User: The target is the MioC protein from Paraglaciecola, possibly a single domain of it, and the binder is a 63-residue minibinder.

Target sequence: MVDFEIIVGSVLGASEYVAEAIEEKLTEYKLTSQVHLSPDLTEISNAATWIICTSTHGAGDLPDNIHKFIKQVESTDLSGTTFILVGLGDSSYDTFCHGALKIEKILKNSGARLDTPALNIDVLNQPIPEHSAIQWLEIWLDSRG

Starting design: QVTEEDLARYKRMGSRKVGRKLTDEQFLEYMEARIRTLQADGNPEASELARMLKLIKEYLAAR

Folding the sequences together gives this model.
Amino acid sequence: MVDFEIIVGSVLGASEYVAEAIEEKLTEYKLTSQVHLSPDLTEISNAATWIICTSTHGAGDLPDNIHKFIKQVESTDLSGTTFILVGLGDSSYDTFCHGALKIEKILKNSGARLDTPALNIDVLNQPIPEHSAIQWLEIWLDSRG
Amino acid sequence: QVTEEDLARYKRMGSRKVGRKLTDEQFLEYMEARIRTLQADGNPEASELARMLKLIKEYLAAR
């Protein structure tokens, strides 16, 4: 039983590094977490707070590794589940961070609650995206009390 | 602006994937191979890692 479930949309890209940095920061706060690089809703506790870290693929699609999880979410009542969200994108594309927007809508439609505005990181402007993610996470953790 | 803490994290993650502790040079080779895999698959995440690797190389050269 973990305090946080970290759900990653990407297994080879920058979102994996963001997720690891988040896991390490949570540990500094004495909070437990688990990283899911092949997320399966049957292995993810909805009693935990979810942290979604995802890239955007071509045409604004989500990375392939999270498609199973998304299908599971669309058919599940997630009332009472809380999440926060980090999206990575490249602002030179019209579909900048559309993957994160898609996940946000799907989770909310299934009843989950976004606890703070999503963080969208432009990798053109922040090529070490975990620095932004960690600063944002610290603010949120500190605000929870 | 890569920090020593960033580099340590990246090397731990790479070392976990390959099953042994990587030197800086072995880590750079690992990252370059990972980027080539993404490029071969047409995965746009390759550009994310390429930008990151450029900064890592600059940090190592200046260290």

How does the design sit on the target?

Reply: All structures and binding effects here are computed with a model, not measured. The binder has three helices. Helix 1 lies along an acidic surface, where its Arg9, Arg12, Arg16 and Lys17 form salt bridges among target Glu16, Glu20, Glu24 and Glu130. Helix 2 meets target Leu12 and Tyr17. Helix 3 runs from the target loops around Ser10 and His57 toward a nonpolar patch at Val123, Leu124, Pro127 and Ile128.

User: What does Lys17Arg do in the binder?

Reply: Predicted binding is improved. Both side chains reach from helix 1 to form a salt bridge with target Glu16. Arginine's broad guanidinium group may hold the carboxylate better, though the contacts show no difference. This variant becomes the parent, the design on which further substitutions are made.

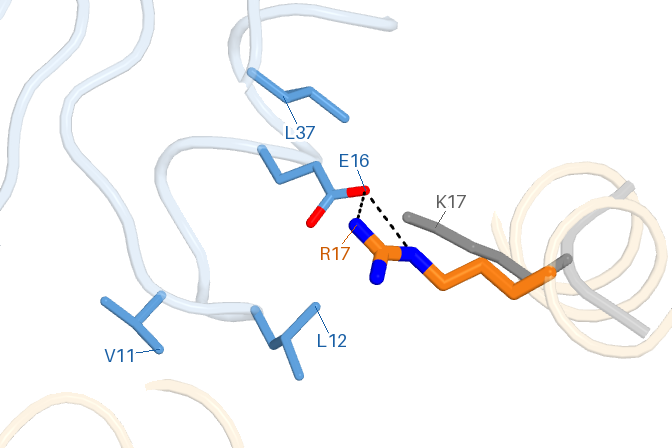
Lys17Arg near target Leu12 and Glu16, with the old side chain gray, the new one orange and target residues blue. The close-ups each come from a single predicted structure, whose polar contacts are dashed; the text goes by what most predictions agree on, which may be fewer bonds.

User: What about Leu49Trp with Met52Gln, in helix 3?

Reply: This variant ranks far worse. Trp49 keeps leucine's contacts with target Gly13 and Tyr17 and adds a hydrogen bond to the Leu12 backbone, but binder Arg34 loses its own bond there. Gln52 gives up methionine's contact with target Ile128. Crowding by the indole or polarity in a nonpolar spot could be responsible.

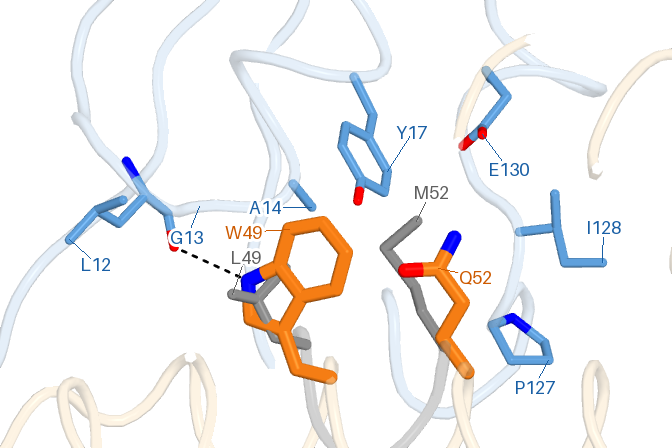
Leu49Trp and Met52Gln with target Leu12, Gly13, Tyr17 and Ile128.

User: And Arg51Tyr, in the same helix?

Reply: It is predicted to impair binding. Arg51 forms a salt bridge with target Asp90 and leans against Leu124, whereas tyrosine rests on Pro127 instead. That contact apparently does not repay what is lost, and the parent stays.

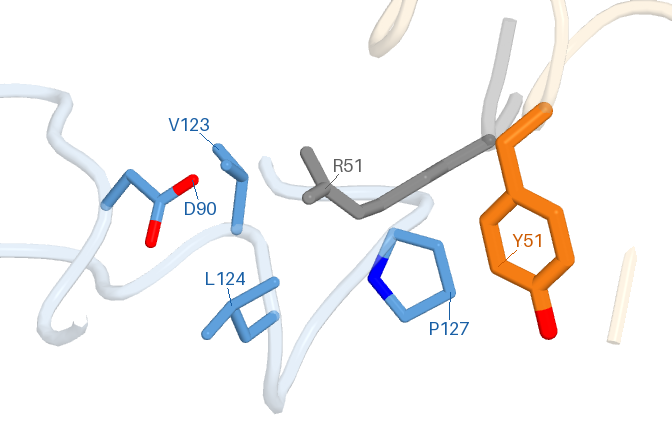
Arg51Tyr with target Asp90, Val123, Leu124 and Pro127.

User: How does Arg16Lys fare?

Reply: Predicted binding is essentially unchanged. The salt bridge from helix 1 to target Glu20 disappears, and lysine finds no lasting partner. That bridge seems dispensable, at least while the positive charge remains. The parent keeps Arg16.

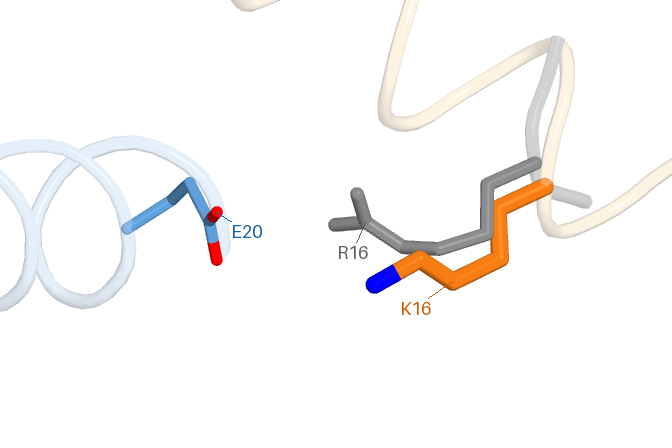
Arg16Lys beside target Glu20.

User: What happens with Glu45Gln plus Arg51Met?

Reply: The predicted effect is negative. Glu45, early in helix 3, hydrogen bonds to target Ser10, His57 and the Val11 backbone. Neutral glutamine keeps the Ser10 and Val11 bonds but lets go of His57. Met51 exchanges target Asp90 and Leu124 for Pro127. Each substitution removes a polar interaction, so either could account for the decline.

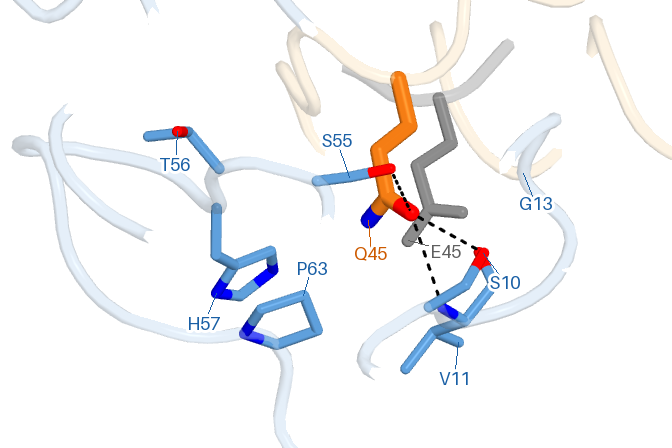
Glu45Gln with target Ser10, Val11, Ser55 and His57.

User: What if Glu48Ala shortens that side chain?

Reply: The variant ranks about level with the parent, which is retained. Glu48, in helix 3, hydrogen bonds to target Ser55 and the Ala14 backbone, while alanine only touches Val123. Binder Glu45 takes over the Ala14 bond, which may compensate. Glutamate's bonds may also do little more than offset the cost of shielding its charge from water.

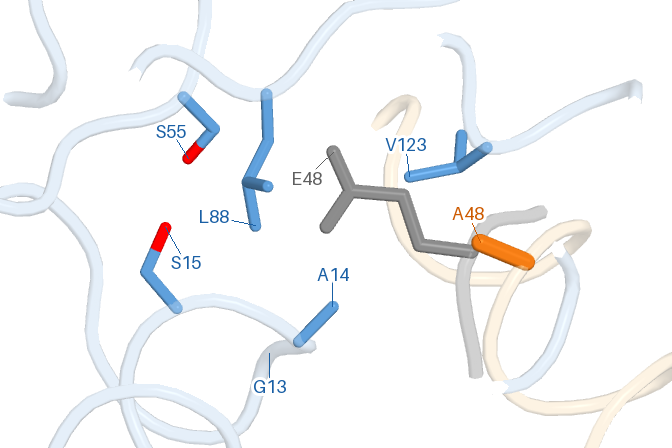
Glu48Ala with target Ala14, Ser55, Leu88 and Val123.

User: And Arg34Tyr together with Tyr59Phe?

Reply: Predicted binding is greatly reduced. In helix 2, Tyr34 preserves arginine's contact and backbone hydrogen bond with target Leu12, but loses the Glu16 salt bridge and the Tyr17 hydrogen bond. Binder residue 59 has no persistent target contact in either form. Position 34 is the likelier cause, although an effect of Phe59 on the binder's fold cannot be excluded.

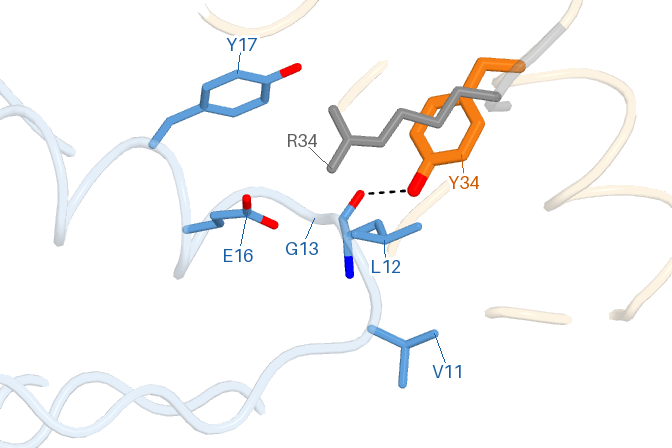
Arg34Tyr with target Leu12, Glu16 and Tyr17.

User: What about Arg51Tyr combined with Leu55Pro?

Reply: Together they are predicted to boost binding. Tyr51 now hydrogen bonds to target Asp90 and lies against Val123, Leu124 and Pro127. Pro55 touches target Pro127 and Ile128, as leucine does. Since tyrosine alone ranks worse, proline may reshape helix 3 so that the ring settles in, though proline's effect by itself is untested. Both substitutions enter the parent.

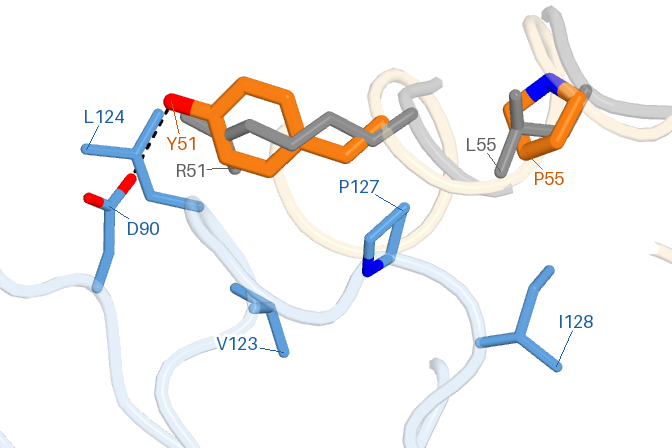
Arg51Tyr and Leu55Pro with target Asp90, Val123, Leu124, Pro127 and Ile128.

User: How does Tyr10Asn with Glu45Leu compare?

Reply: It ranks far below the new parent. Tyr10, in helix 1, touches target Tyr17 and hydrogen bonds to Glu130, while the shorter asparagine reaches only Tyr17. Leu45 still meets target Ser10 and Gly13 but cannot make glutamate's hydrogen bonds. Binder Arg9 also loses its Glu130 salt bridge. Both sites suffer, and their shares cannot be separated.

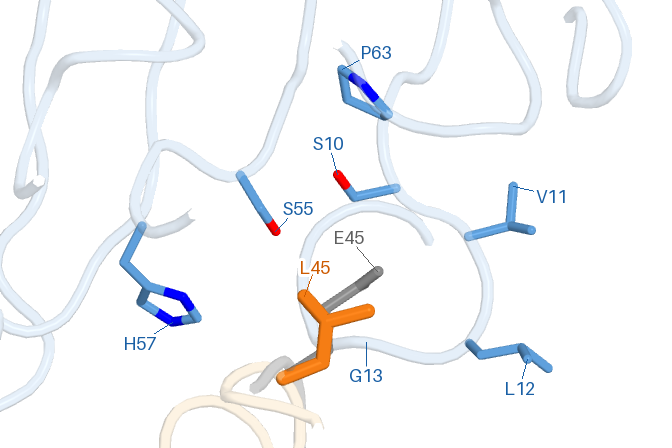
Glu45Leu with target Ser10, Val11, Gly13 and His57.

User: What does Asp6Tyr do?

Reply: The predicted effect is strongly negative. Asp6, in helix 1, sits near the like charge of target Glu130, but it also hydrogen bonds to His131. Tyrosine loses His131 and only grazes Glu130, and farther away binder Glu48 parts from target Ala14. The small side chain's fit against the histidine seems to outweigh any repulsion.

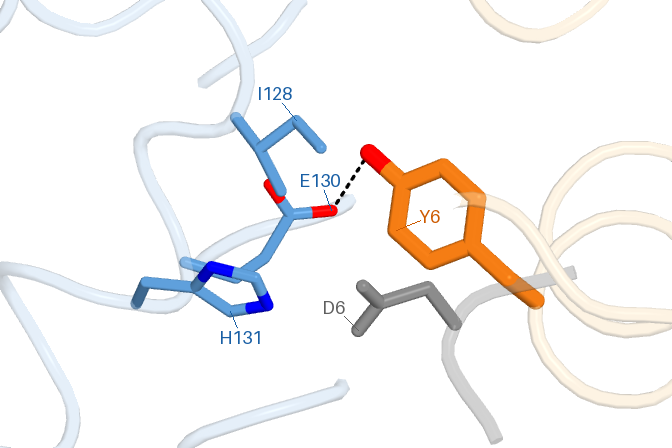
Asp6Tyr with target Ile128, Glu130 and His131.

User: And reversing a charge with Glu48Lys?

Reply: That is predicted to diminish binding. Lysine trades the bonds to target Ala14 and Ser55 for one to the Thr56 backbone, and touches Gly89 and Val123. Binder Glu45 meanwhile loses its backbone bonds to target Val11 and Gly13. Because alanine is tolerated here, the trouble is probably the added positive charge or the disturbance of Glu45.

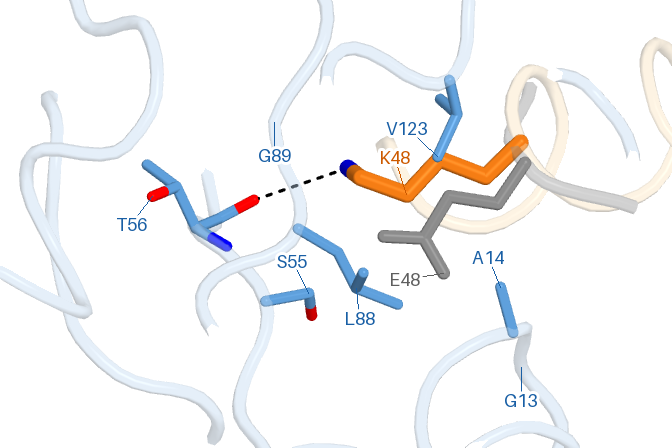
Glu48Lys with target Ala14, Ser55, Thr56, Gly89 and Val123.

User: What about Arg34Gln and Glu45Arg together?

Reply: Predicted binding is reduced. In this parent Arg34 simply rests against target Leu12, which glutamine hardly reaches. Arg45 only brushes target Ser10 and His57, losing glutamate's hydrogen bonds. A site offering hydroxyl and backbone NH groups should suit a carboxylate better than a bulky cation, though Gln34 may contribute too.

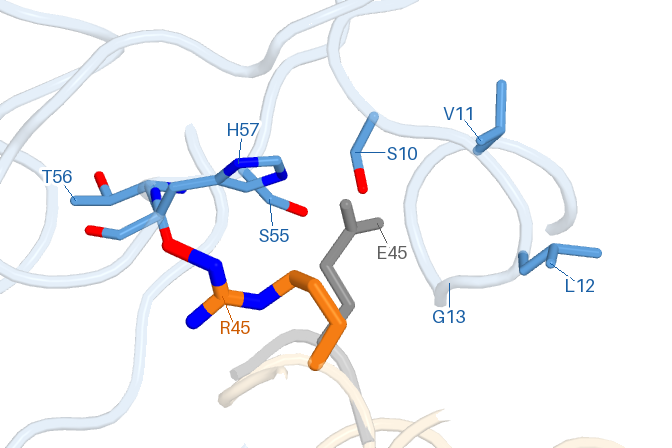
Glu45Arg with target Ser10, Val11, Gly13 and His57.

User: How does Tyr10Val fare?

Reply: It is predicted to impair binding severely. Valine still touches target Tyr17 but cannot reach Glu130, and binder Glu45 and Glu48 lose bonds to the target backbone. Asparagine shows the same gap at Glu130, and this single substitution suggests that tyrosine's length and hydroxyl help hold the binder in position.

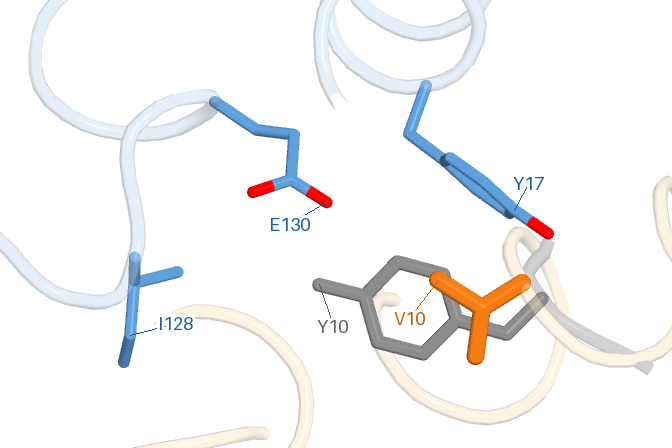
Tyr10Val with target Tyr17, Ile128 and Glu130.

User: What happens with Glu5Lys plus Glu48Met?

Reply: The variant ranks better and becomes the parent. Glu5, in helix 1, faces the like charges of target Glu24 and Glu28. Lysine turns that into a salt bridge with Glu28, despite target Lys25 nearby. Met48 nestles against target Leu88, Gly89 and Val123, while binder Glu45 picks up the Ala14 and Ser55 bonds that Glu48 gives up. Better charge matching and nonpolar packing are both plausible, and neither is tested alone.

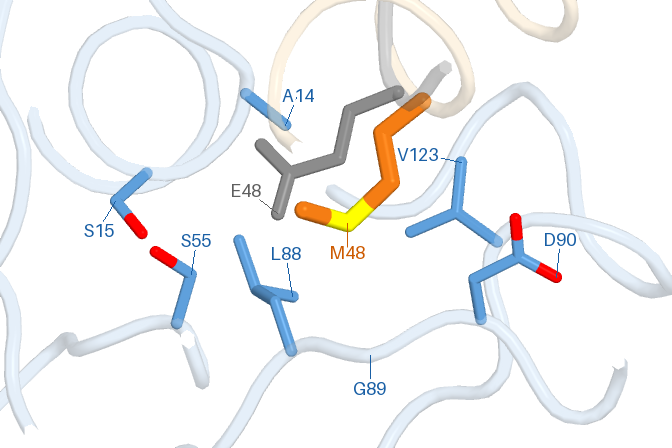
Glu48Met with target Ala14, Ser55, Leu88, Gly89 and Val123.

User: And Glu45Met?

Reply: Predicted binding is sharply reduced. Glutamate here hydrogen bonds to target Ser10, Ser55, His57 and the Ala14 backbone, whereas methionine merely touches Ser55. With no other substitution involved, this is the clearest sign that these polar groups need a partner, and it fits the earlier variants at this position.

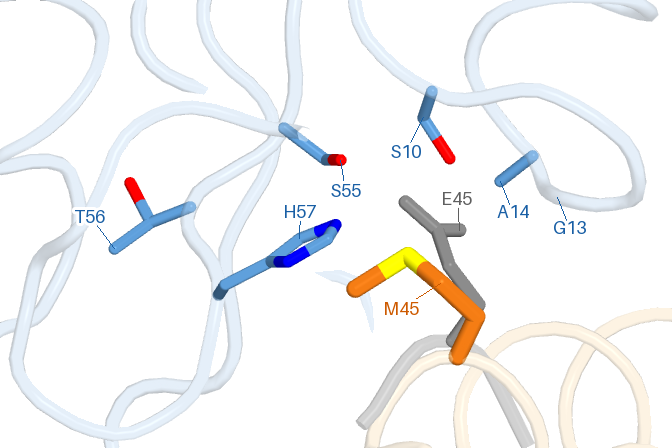
Glu45Met with target Ser10, Ala14, Ser55 and His57.

User: What about Leu49Phe with Met52Phe?

Reply: The pair is predicted to diminish binding. Phe49 adds target Ala14 to leucine's contacts with Gly13 and Tyr17. Phe52 keeps Ala14, Tyr17 and Pro129 but loses Val123, and binder Glu45 and Ser47 lose hydrogen bonds to target Ala14 and Asp90. The rigid rings may fit less easily than aliphatic chains, nudging helix 3 out of place.

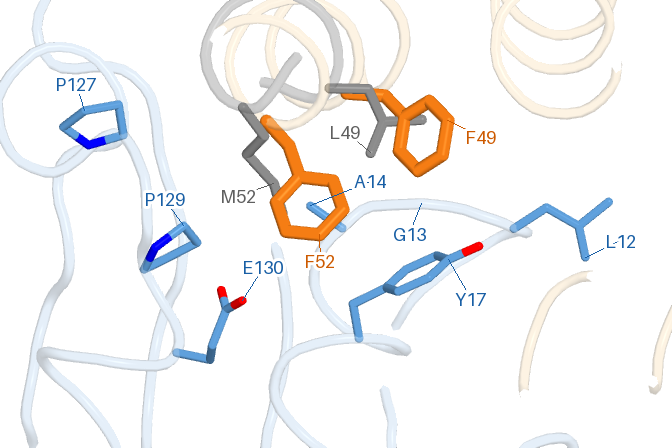
Leu49Phe and Met52Phe with target Gly13, Ala14, Tyr17 and Pro129.

User: What does Arg34Met do?

Reply: Predicted binding is about the same, so Arg34 stays. Both side chains rest against target Leu12. In this parent arginine has no salt bridge to lose, so a long, flexible nonpolar chain can apparently do the same job.

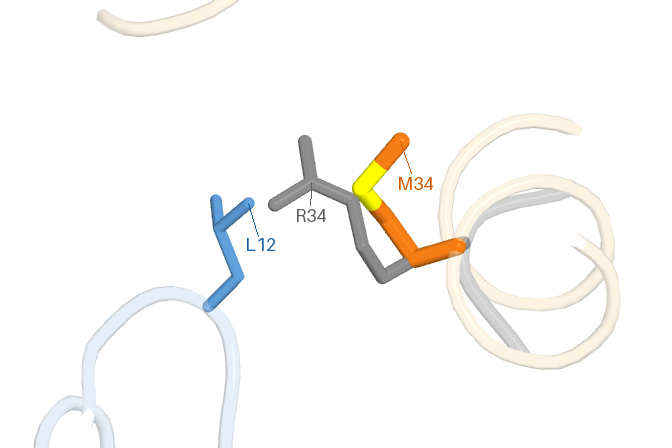
Arg34Met beside target Leu12.

User: And Arg34Phe with Pro55Arg?

Reply: That variant ranks far worse. Phe34 still meets target Leu12, and Arg55 still meets Pro127 and Ile128, so the direct contacts explain little. Binder Tyr51 does lose its packing against target Asp90, consistent with proline helping to seat it, but the ring at position 34 could also be at fault.

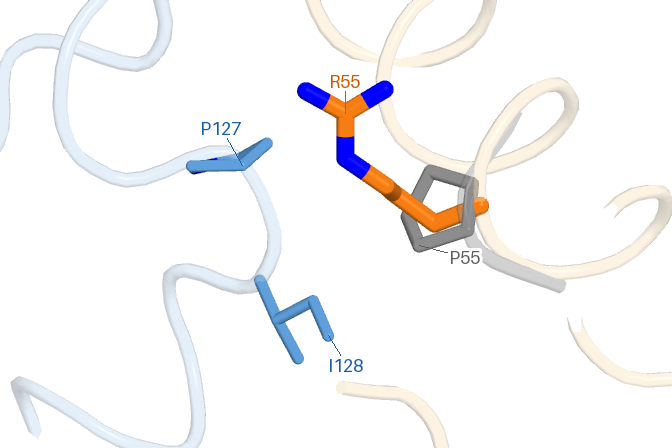
Pro55Arg with target Pro127 and Ile128.

User: Which design is best overall?

Reply: The parent carrying Glu5Lys, Lys17Arg, Glu48Met, Arg51Tyr and Leu55Pro. It ranks far better than the start, and its interface is predicted with confidence.

Final design: QVTEKDLARYKRMGSRRVGRKLTDEQFLEYMEARIRTLQADGNPEASMLAYMLKPIKEYLAAR

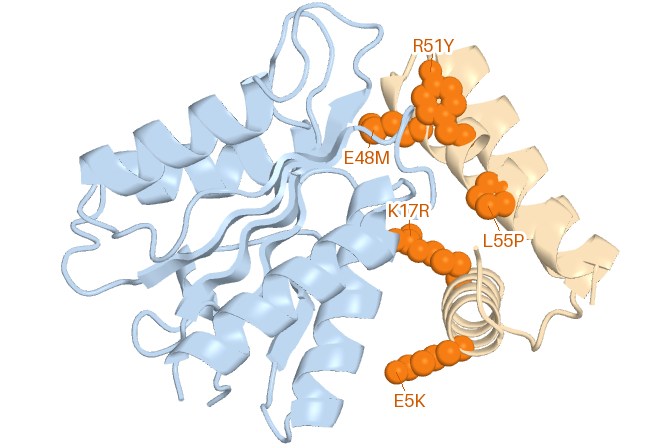
The final complex, with the target pale blue, the binder pale orange and side chains that differ from the start as orange spheres.

User: What does this target want from a binder?

Reply: The predictions favor three polar anchors: Glu45 among target Ser10, Ser55 and His57, Tyr10 spanning target Tyr17 and Glu130, and Asp6 against target His131. A single substitution at any of them can bring a large predicted loss.

Along helix 1 they favor positive side chains facing the target's glutamates, with arginine over lysine at binder position 17 and, tentatively, lysine at 5. Not every salt bridge matters, as Arg16Lys suggests.

In helix 3 they favor flexible nonpolar side chains: Leu49 and Met52 against target Tyr17, and Met48 against Leu88 and Val123, though its gain is shared with Lys5. Tyr51 is favored at target Asp90 when Pro55 accompanies it. At binder position 34, either arginine or methionine serves beside target Leu12.

They disfavor removing the carboxylate at binder position 45, shortening Tyr10, and placing tyrosine at 6 or lysine at 48. Aromatic rings at 34, 49 and 52, glutamine at 52 and arginine at 55 also look unfavorable, but that evidence comes only from paired substitutions.